# Mutating a minibinder against a KfrA N-terminal domain protein

The target was a KfrA N-terminal DNA-binding domain-containing protein from Alteromonadaceae, and the sequence used may represent only part of it.

Target sequence: MNNTNLQQLHVLCLQMHQEGKTPSVGILRAKAPFKVSVTEAIEAIKRFNAQKPALDVPSEGNVSQQNPIPTTDKSVNLHARVEALEKEVAELKRALHQISNAQ

The site had two parts. One was a helical patch around target V25, V38, T39, I42 and I45. The other ran along the target's C-terminal helix, where L78, V82, L85, V89, L92, L96 and I99 lay among charged residues such as K74, R81, E88 and K93. The binder had 94 residues in three helices.

Starting binder: SPEEEEEMLELMEMYLDVFEEFVEVLREIIRAIRRGEREKFRTALRKLRYMYEQLREMLEYMPPEFPRVYRLVRELMEIIEELIRIIERLMRQQ

Modelled complex:
Amino acid sequence: MNNTNLQQLHVLCLQMHQEGKTPSVGILRAKAPFKVSVTEAIEAIKRFNAQKPALDVPSEGNVSQQNPIPTTDKSVNLHARVEALEKEVAELKRALHQISNAQ
Amino acid sequence: SPEEEEEMLELMEMYLDVFEEFVEVLREIIRAIRRGEREKFRTALRKLRYMYEQLREMLEYMPPEFPRVYRLVRELMEIIEELIRIIERLMRQQ
């Protein structure tokens, strides 16, 4: 893996983060000025996310309890997104059928 | 494990972000076809081939626990293949 490519992907992740966006595989591969595999994009995002916790202050003192992460909300959100995408894909298929019939 | 589940959810979020972006691009291409904007067809073909290749590579890393997501990838690839055929046919007619 080219070191320059990894640094450019890191810069793209940082730019997206500064815009309030979560870095994504598809956007990184679309915006990069060089060919990016899915694996390279995933690695870049994982490295960027690991560096983000480095901004956390040392707060281990007296914190022995962890608030549960609302994983239920995350899973429900993903199911809703899948359902919406399934509907969008069905709409695209219908549009294709209409185009084919008009020709 | 909870750690493996969190990584799987993050991976799914990454896939869904890509799919949502590709759906928007596919809508734009369909609009160009419906409007007869032939000057956009060569660019549309480049985008379609790019998206197809991205989806092909994503299948190599697709976890088996999410068959609905796997089906979404395959359906998107089928839509892309048909759009390529339609555009190539329209370009030959003129």

All structures were computed, and every statement about binding rests on a prediction of interface quality, not on a measurement. Each mutant was made from, and compared with, the best design so far, initially the starting binder. All mutations were in the binder.

## 1. Y61K and E75D

Binder Y61, in helix 2, rested against target T39. E75, in helix 3, touched target V89 and formed a salt bridge with K93. Predicted affinity held steady. K61 still reached T39, and the shorter D75 kept the glutamate's contacts, suggesting that neither the ring nor the longer acid was required.

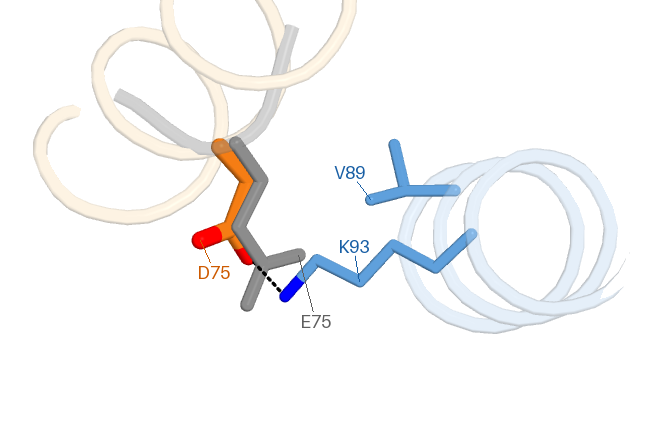
E75D beside target V89 and K93, with the old side chain gray, the new one orange and target residues blue, as in all close-ups. Dashes in these pictures mark polar contacts in a single prediction; the discussion ignores those that don't recur across predictions.

## 2. D17L and V18Y

In helix 1, D17 paired with target R81 and V18 touched target V25. The mutant left predicted affinity essentially unchanged. L17 only grazed R81, and binder E75 lost target K93, but Y18 kept V25 and hydrogen-bonded to the backbone of target G26. The gains and losses may have cancelled.

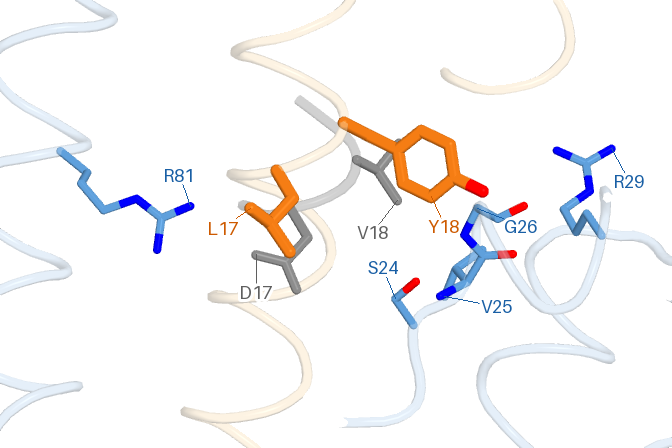
V18Y and D17L with target V25, G26 and R81.

## 3. I30F and L72N

I30, in helix 1, contacted target A95, while L72, in helix 3, lay against target L85 and E86. Predicted affinity neither rose nor fell appreciably. F30 spread across target L92, A95, L96 and I99, and N72 added V89. However, binder L16 and E20 lost target L85, which may have offset the ring's wider coverage.

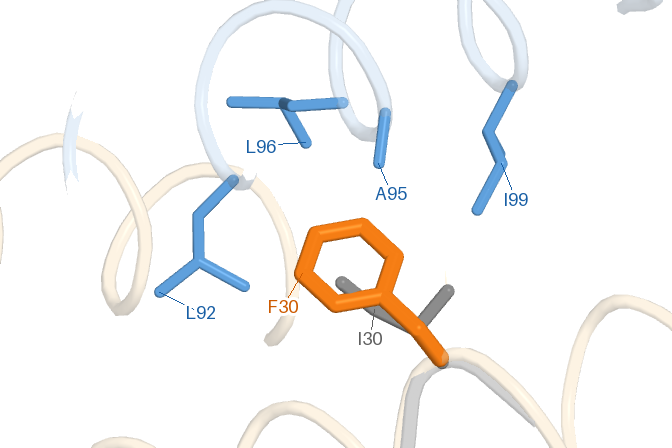
I30F with target L92, A95, L96 and I99, the old binder overlaid on the new pose.

## 4. Q54E and E75G

Q54, in helix 2, only brushed target V38, and E75 contacted target V89 and K93. There was no clear change in predicted affinity. E54 met target S37 and hydrogen-bonded to the V38 backbone. G75 gave up nearly all contact, but binder E78 took over the salt bridge to K93, a possible reason the loss was tolerated.

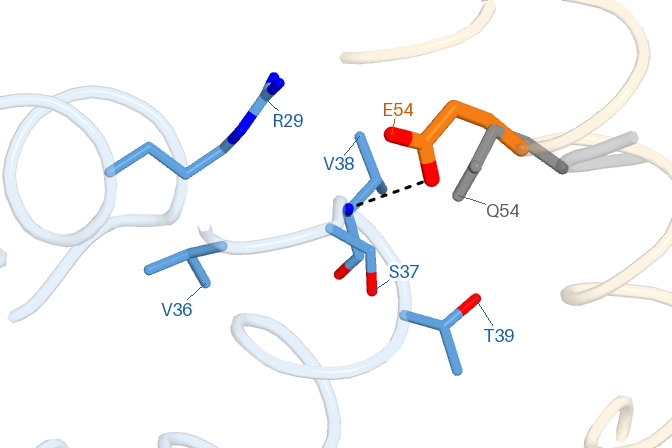
Q54E near target S37, V38 and T39.

## 5. M14L and E75G

M14, in helix 1, sat against the hydrophobic target residues V25, I42 and I45, and E75 bridged to target K93. Predicted affinity stayed level. L14 retained I42 and I45 but not V25. Binder E78 again paired with K93, supporting the idea that neighboring acids could substitute for each other.

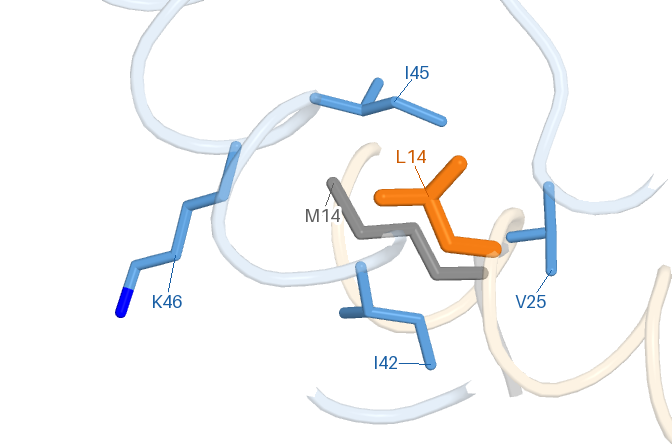
M14L with target V25, I42 and I45.

## 6. I33V and L83F

Toward the far end of the target helix, binder I33 touched I99 and binder L83 touched L96. The pair made little difference to predicted affinity. V33 kept its partner and F83 added target I99, while binder L76 lost V89 and I79 lost L92. The contacts appeared to be redistributed without a net gain.

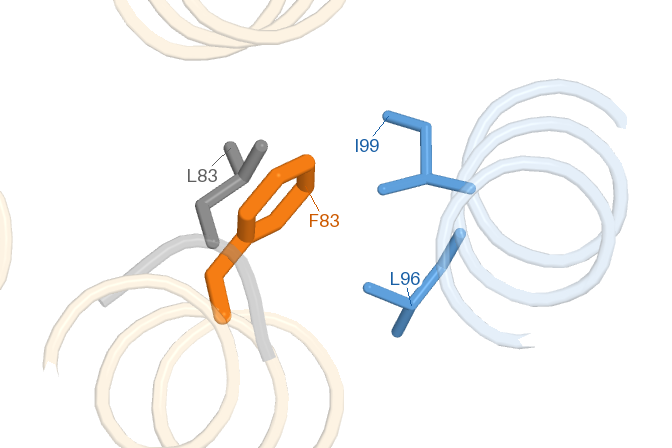
L83F beside target L96 and I99.

## 7. E82R and I86N

In helix 3, E82 leaned on target L96 and I86 on target I99. Predicted affinity was about the same. R82 still touched L96, plausibly through its aliphatic stem, whatever the charge at its tip. The polar N86 largely withdrew from I99, but binder I30 reached that residue and may have compensated.

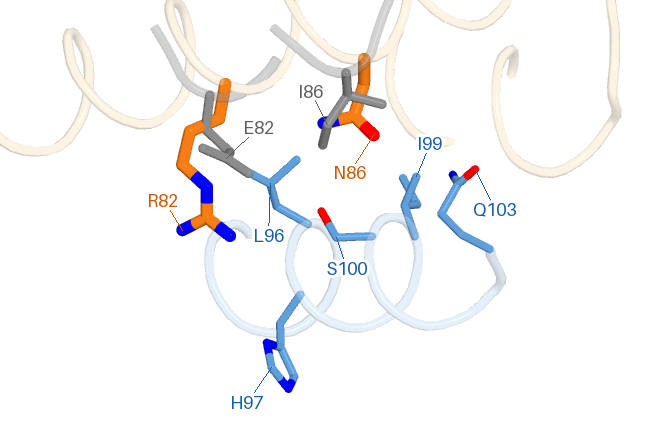
I86N and E82R with target L96, I99 and S100.

## 8. R27Y and Y50L

R27, in helix 1, formed a salt bridge with target E88, and Y50, in helix 2, made only glancing contact with target R29. No real shift in predicted affinity followed. Y27 hydrogen-bonded to E88 and touched target L92, perhaps making up for the ion pair. L50 had no persistent partner, but the tyrosine had made little contact in this design.

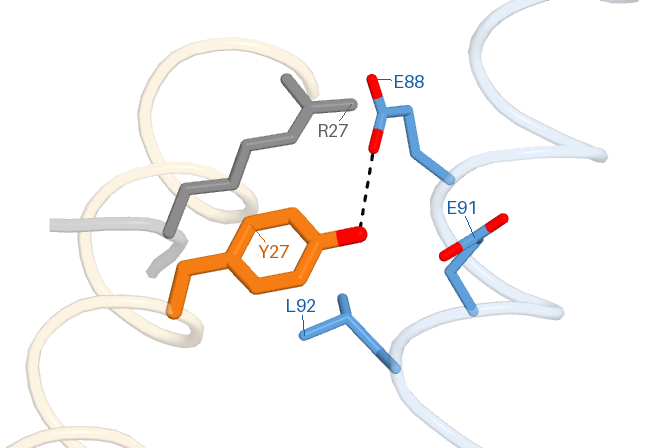
R27Y with target E88, E91 and L92.

## 9. M14L and M77R

M14 contacted target V25, I42 and I45, whereas M77, in helix 3, had no lasting contact with the target. Predicted affinity remained where it had been. L14 again kept I42 and I45, and R77 stayed off the interface, so leucine appeared to be an adequate replacement at position 14.

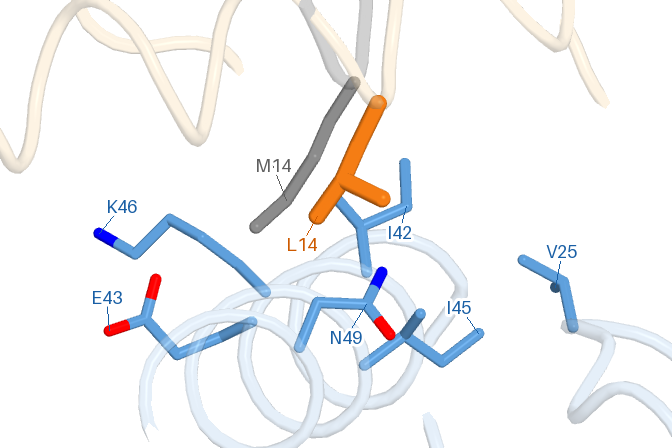
M14L near target V25, I42 and I45.

## 10. M14L and Y61K

This mutant replaced M14, on the target's V25, I42 and I45 patch, together with Y61, next to target T39. Predicted affinity rose, and the mutant became the best design so far, with both mutations carried forward.

L14 held I42 and I45, while K61 had no persistent contact. Binder F22 gained target V38 and E10 paired with target K74, although E24 came close to the like-charged target E88. Each mutation had appeared earlier in neutral mutants, so the gain may have come from a small repositioning that needed both.

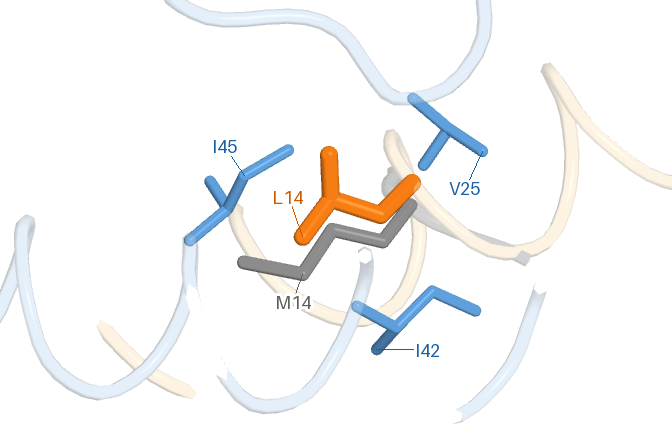
M14L against target V25, I42 and I45.

## 11. E13D and Y50E

E13, in helix 1, touched target L78. Y50 now lay against target S37 and V38 and hydrogen-bonded to the V38 backbone. The mutations had no evident effect on predicted affinity. D13 kept L78 and paired with target R81, and E50 paired with target R29. These salt bridges may have balanced the loss of the tyrosine's contacts and of the E10 bridge to target K74.

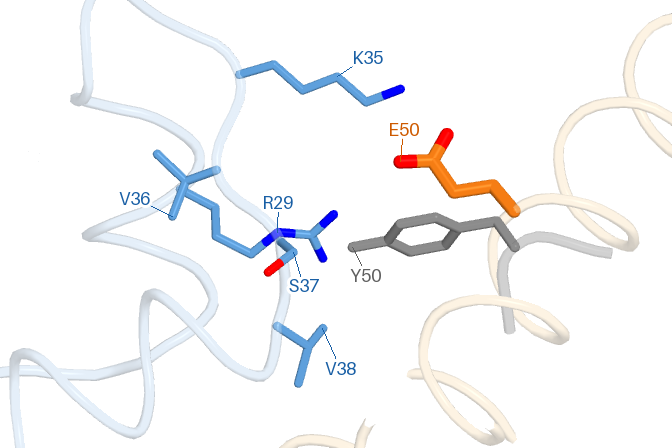
Y50E with target R29, S37 and V38.

## 12. E6M and E7M

Near the start of helix 1, E6 lay against target K74 and formed a salt bridge with it, while E7 had no regular partner. This mutant raised predicted affinity and became the best design so far, adding both methionines to L14 and K61.

M6 touched target T71 and K74, M7 reached target A50, and binder L9 gained T71. K74 lost its pairings with binder residues 6 and 10 but acquired one with E13. Flexible nonpolar side chains probably extended the buried surface while K74 kept an acidic partner, though the two mutations were not tested separately.

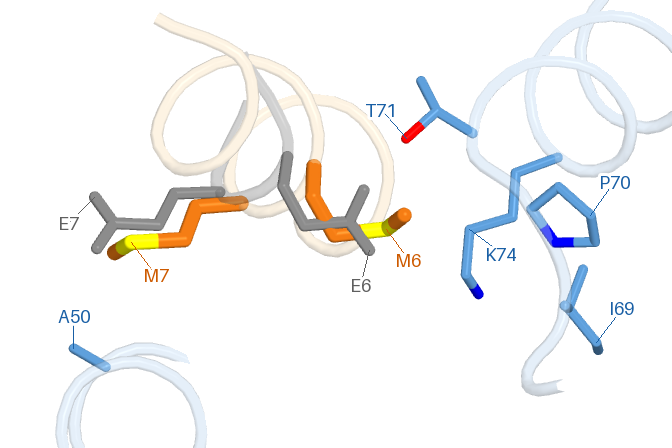
E6M and E7M with target A50, T71 and K74.

## 13. L9Q and E10T

L9, in helix 1, nestled among target T71, K74, S75 and L78, and its neighbor E10 only skimmed target N49, K52 and K74. Predicted affinity fell sharply. Q9 retained only L78, T10 made little contact, and binder M6 lost T71 and K74. A polar residue at position 9 probably loosened this hydrophobic cluster, although a contribution from E10T could not be excluded.

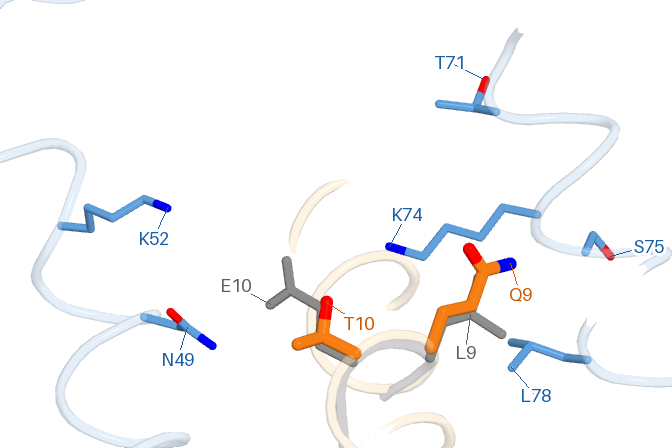
L9Q and E10T with target N49, T71, K74, S75 and L78.

## 14. E39Y and E75D

Binder E39, in helix 2, made no sustained contact with the target, and E75 touched target V89 and K93. Predicted affinity was effectively unaltered. Y39 remained off the interface and D75 preserved the salt bridge, consistent with the tolerance seen in mutant 1.

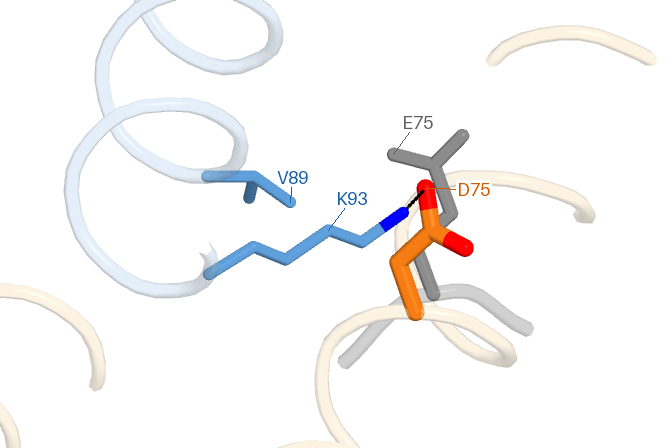
E75D with target V89 and K93.

## 15. E13D and Y50E

The mutations of mutant 11 were applied to the methionine-bearing design. Here E13 paired with target K74, and Y50 touched target V38 and hydrogen-bonded to its backbone and to R29. Predicted affinity fell.

D13 bridged to both K74 and R81, and E50 to R29, but the tyrosine's hold on V38 disappeared, as did binder Q54's hydrogen bonds to target T39. The same mutations may have cost more here because helix 2 had a more developed hydrogen-bond network to lose.

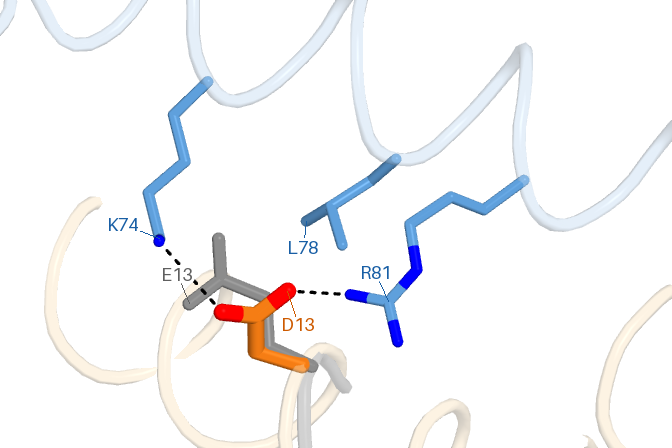
E13D with target K74, L78 and R81.

## 16. L9M and L16F

Both helix 1 leucines faced the long target helix, L9 at T71, K74, S75 and L78, and L16 at L78, R81, V82 and L85. The result was a fall in predicted affinity. M9 lost T71 and K74, whereas F16 kept the leucine's partners. The salt bridges from binder E13 to target K74 and from E75 to target K93 also broke. Hydrophobicity alone was apparently not enough, and the altered shape at either position may have disturbed the fit.

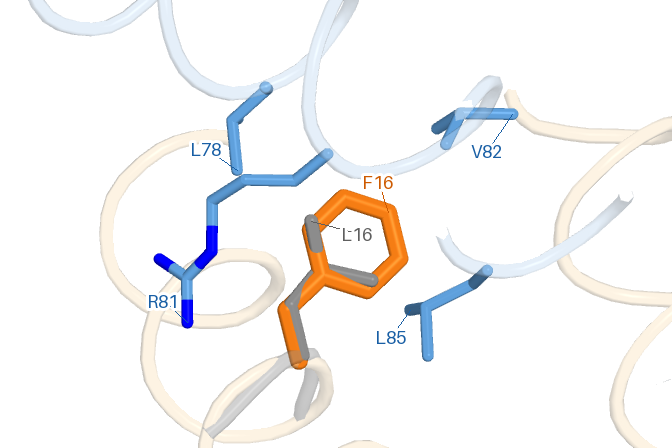
L16F with target L78, R81, V82 and L85.

## 17. Y50L and M58F

In helix 2, Y50 hydrogen-bonded to target R29 and the V38 backbone, and M58 touched target I42. Predicted affinity fell with this pair. F58 kept I42 and added V38, but L50, which has no hydroxyl, lost regular contact, and binder Q54 again parted from target T39. Y50L had been tolerated in mutant 8, where the tyrosine was scarcely engaged, so its cost may have depended on this network. The bulk of F58 could also have contributed.

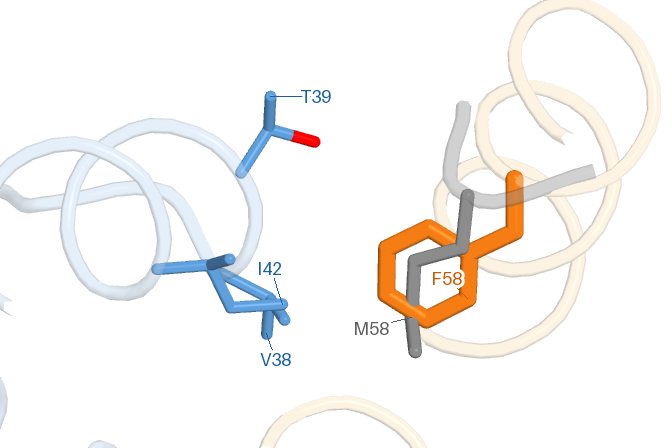
M58F with target V38, T39 and I42.

## 18. L14P and R27M

L14 lay against target I42 and I45, and R27 formed salt bridges with target E88 and E91. A large fall in predicted affinity followed. P14 still touched both isoleucines, but binder M7, L9 and M12 lost target A50, T71 and L78, respectively. M27 met target L92 and gave up the salt bridges. Proline, which lacks a backbone amide hydrogen, probably distorted helix 1, and the missing charge may have added to the loss.

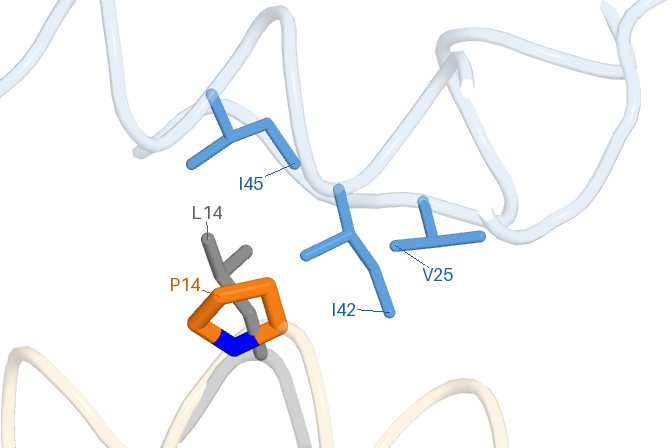
L14P with target V25, I42 and I45.

## 19. M12K and R68Y

M12, in helix 1, touched target L78. R68, in helix 3, lay against target V82 and paired with target E86. Predicted affinity fell steeply, and the mutant could not be placed reliably on the target, so its contacts could not be assessed. A charge beside the hydrophobic L78, the loss of the E86 pairing, or both might have been responsible.

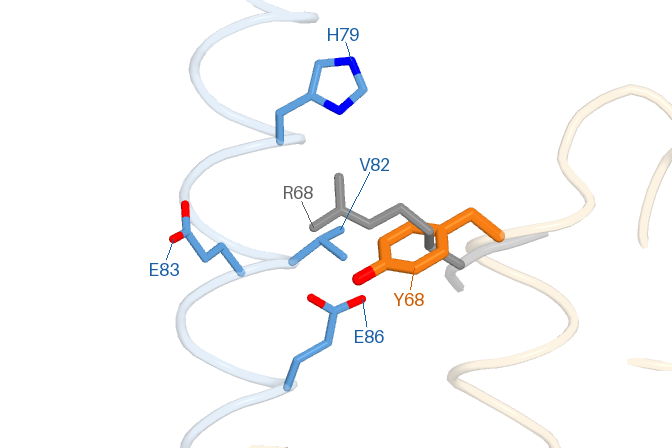
R68Y with target H79, V82, E83 and E86, the mutant overlaid on the earlier design's pose.

## The final design and what the target favors

Mutant 12 was the best design overall. It carried E6M, E7M, M14L and Y61K, had a confidently modelled interface, and exceeded the starting binder in predicted affinity.

Final binder: SPEEEMMMLELMELYLDVFEEFVEVLREIIRAIRRGEREKFRTALRKLRYMYEQLREMLEKMPPEFPRVYRLVRELMEIIEELIRIIERLMRQQ

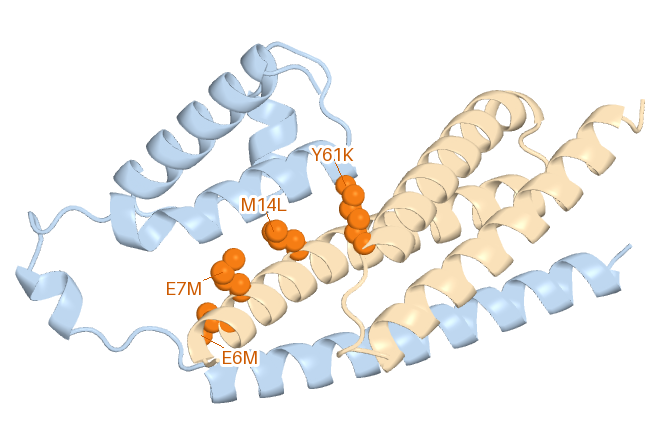
The final complex, with the target pale blue, the binder pale orange and side chains that differ from the start as orange spheres.

The predictions favored a nonpolar face on binder helix 1, with methionines at 6 and 7 against target T71, K74 and A50, L9, M12 and L16 around target L78, and L14 on target I42 and I45. Further hydrophobic residues in helices 1 and 3 covered target L85 through I99, where larger aromatic side chains brought no net predicted gain.

Complementary charges flanked this face, with binder E13 at target K74, D17 and E20 at R81, R27 at E88 and E91, and R68 at E86. In helix 2, the final model favored the hydrogen-bonding side chains of Y50 and Q54 at target R29, V38 and T39. Binder position 75 was permissive, provided perhaps that a nearby acid could reach target K93.

Because mutations came in pairs, individual blame remained uncertain. The predictions argued against proline within helix 1, polar or charged residues at 9 and 12, reshaping the leucines at 9 and 16, removing the positive charge at 68, and replacing Y50 once its hydrogen-bond network had formed.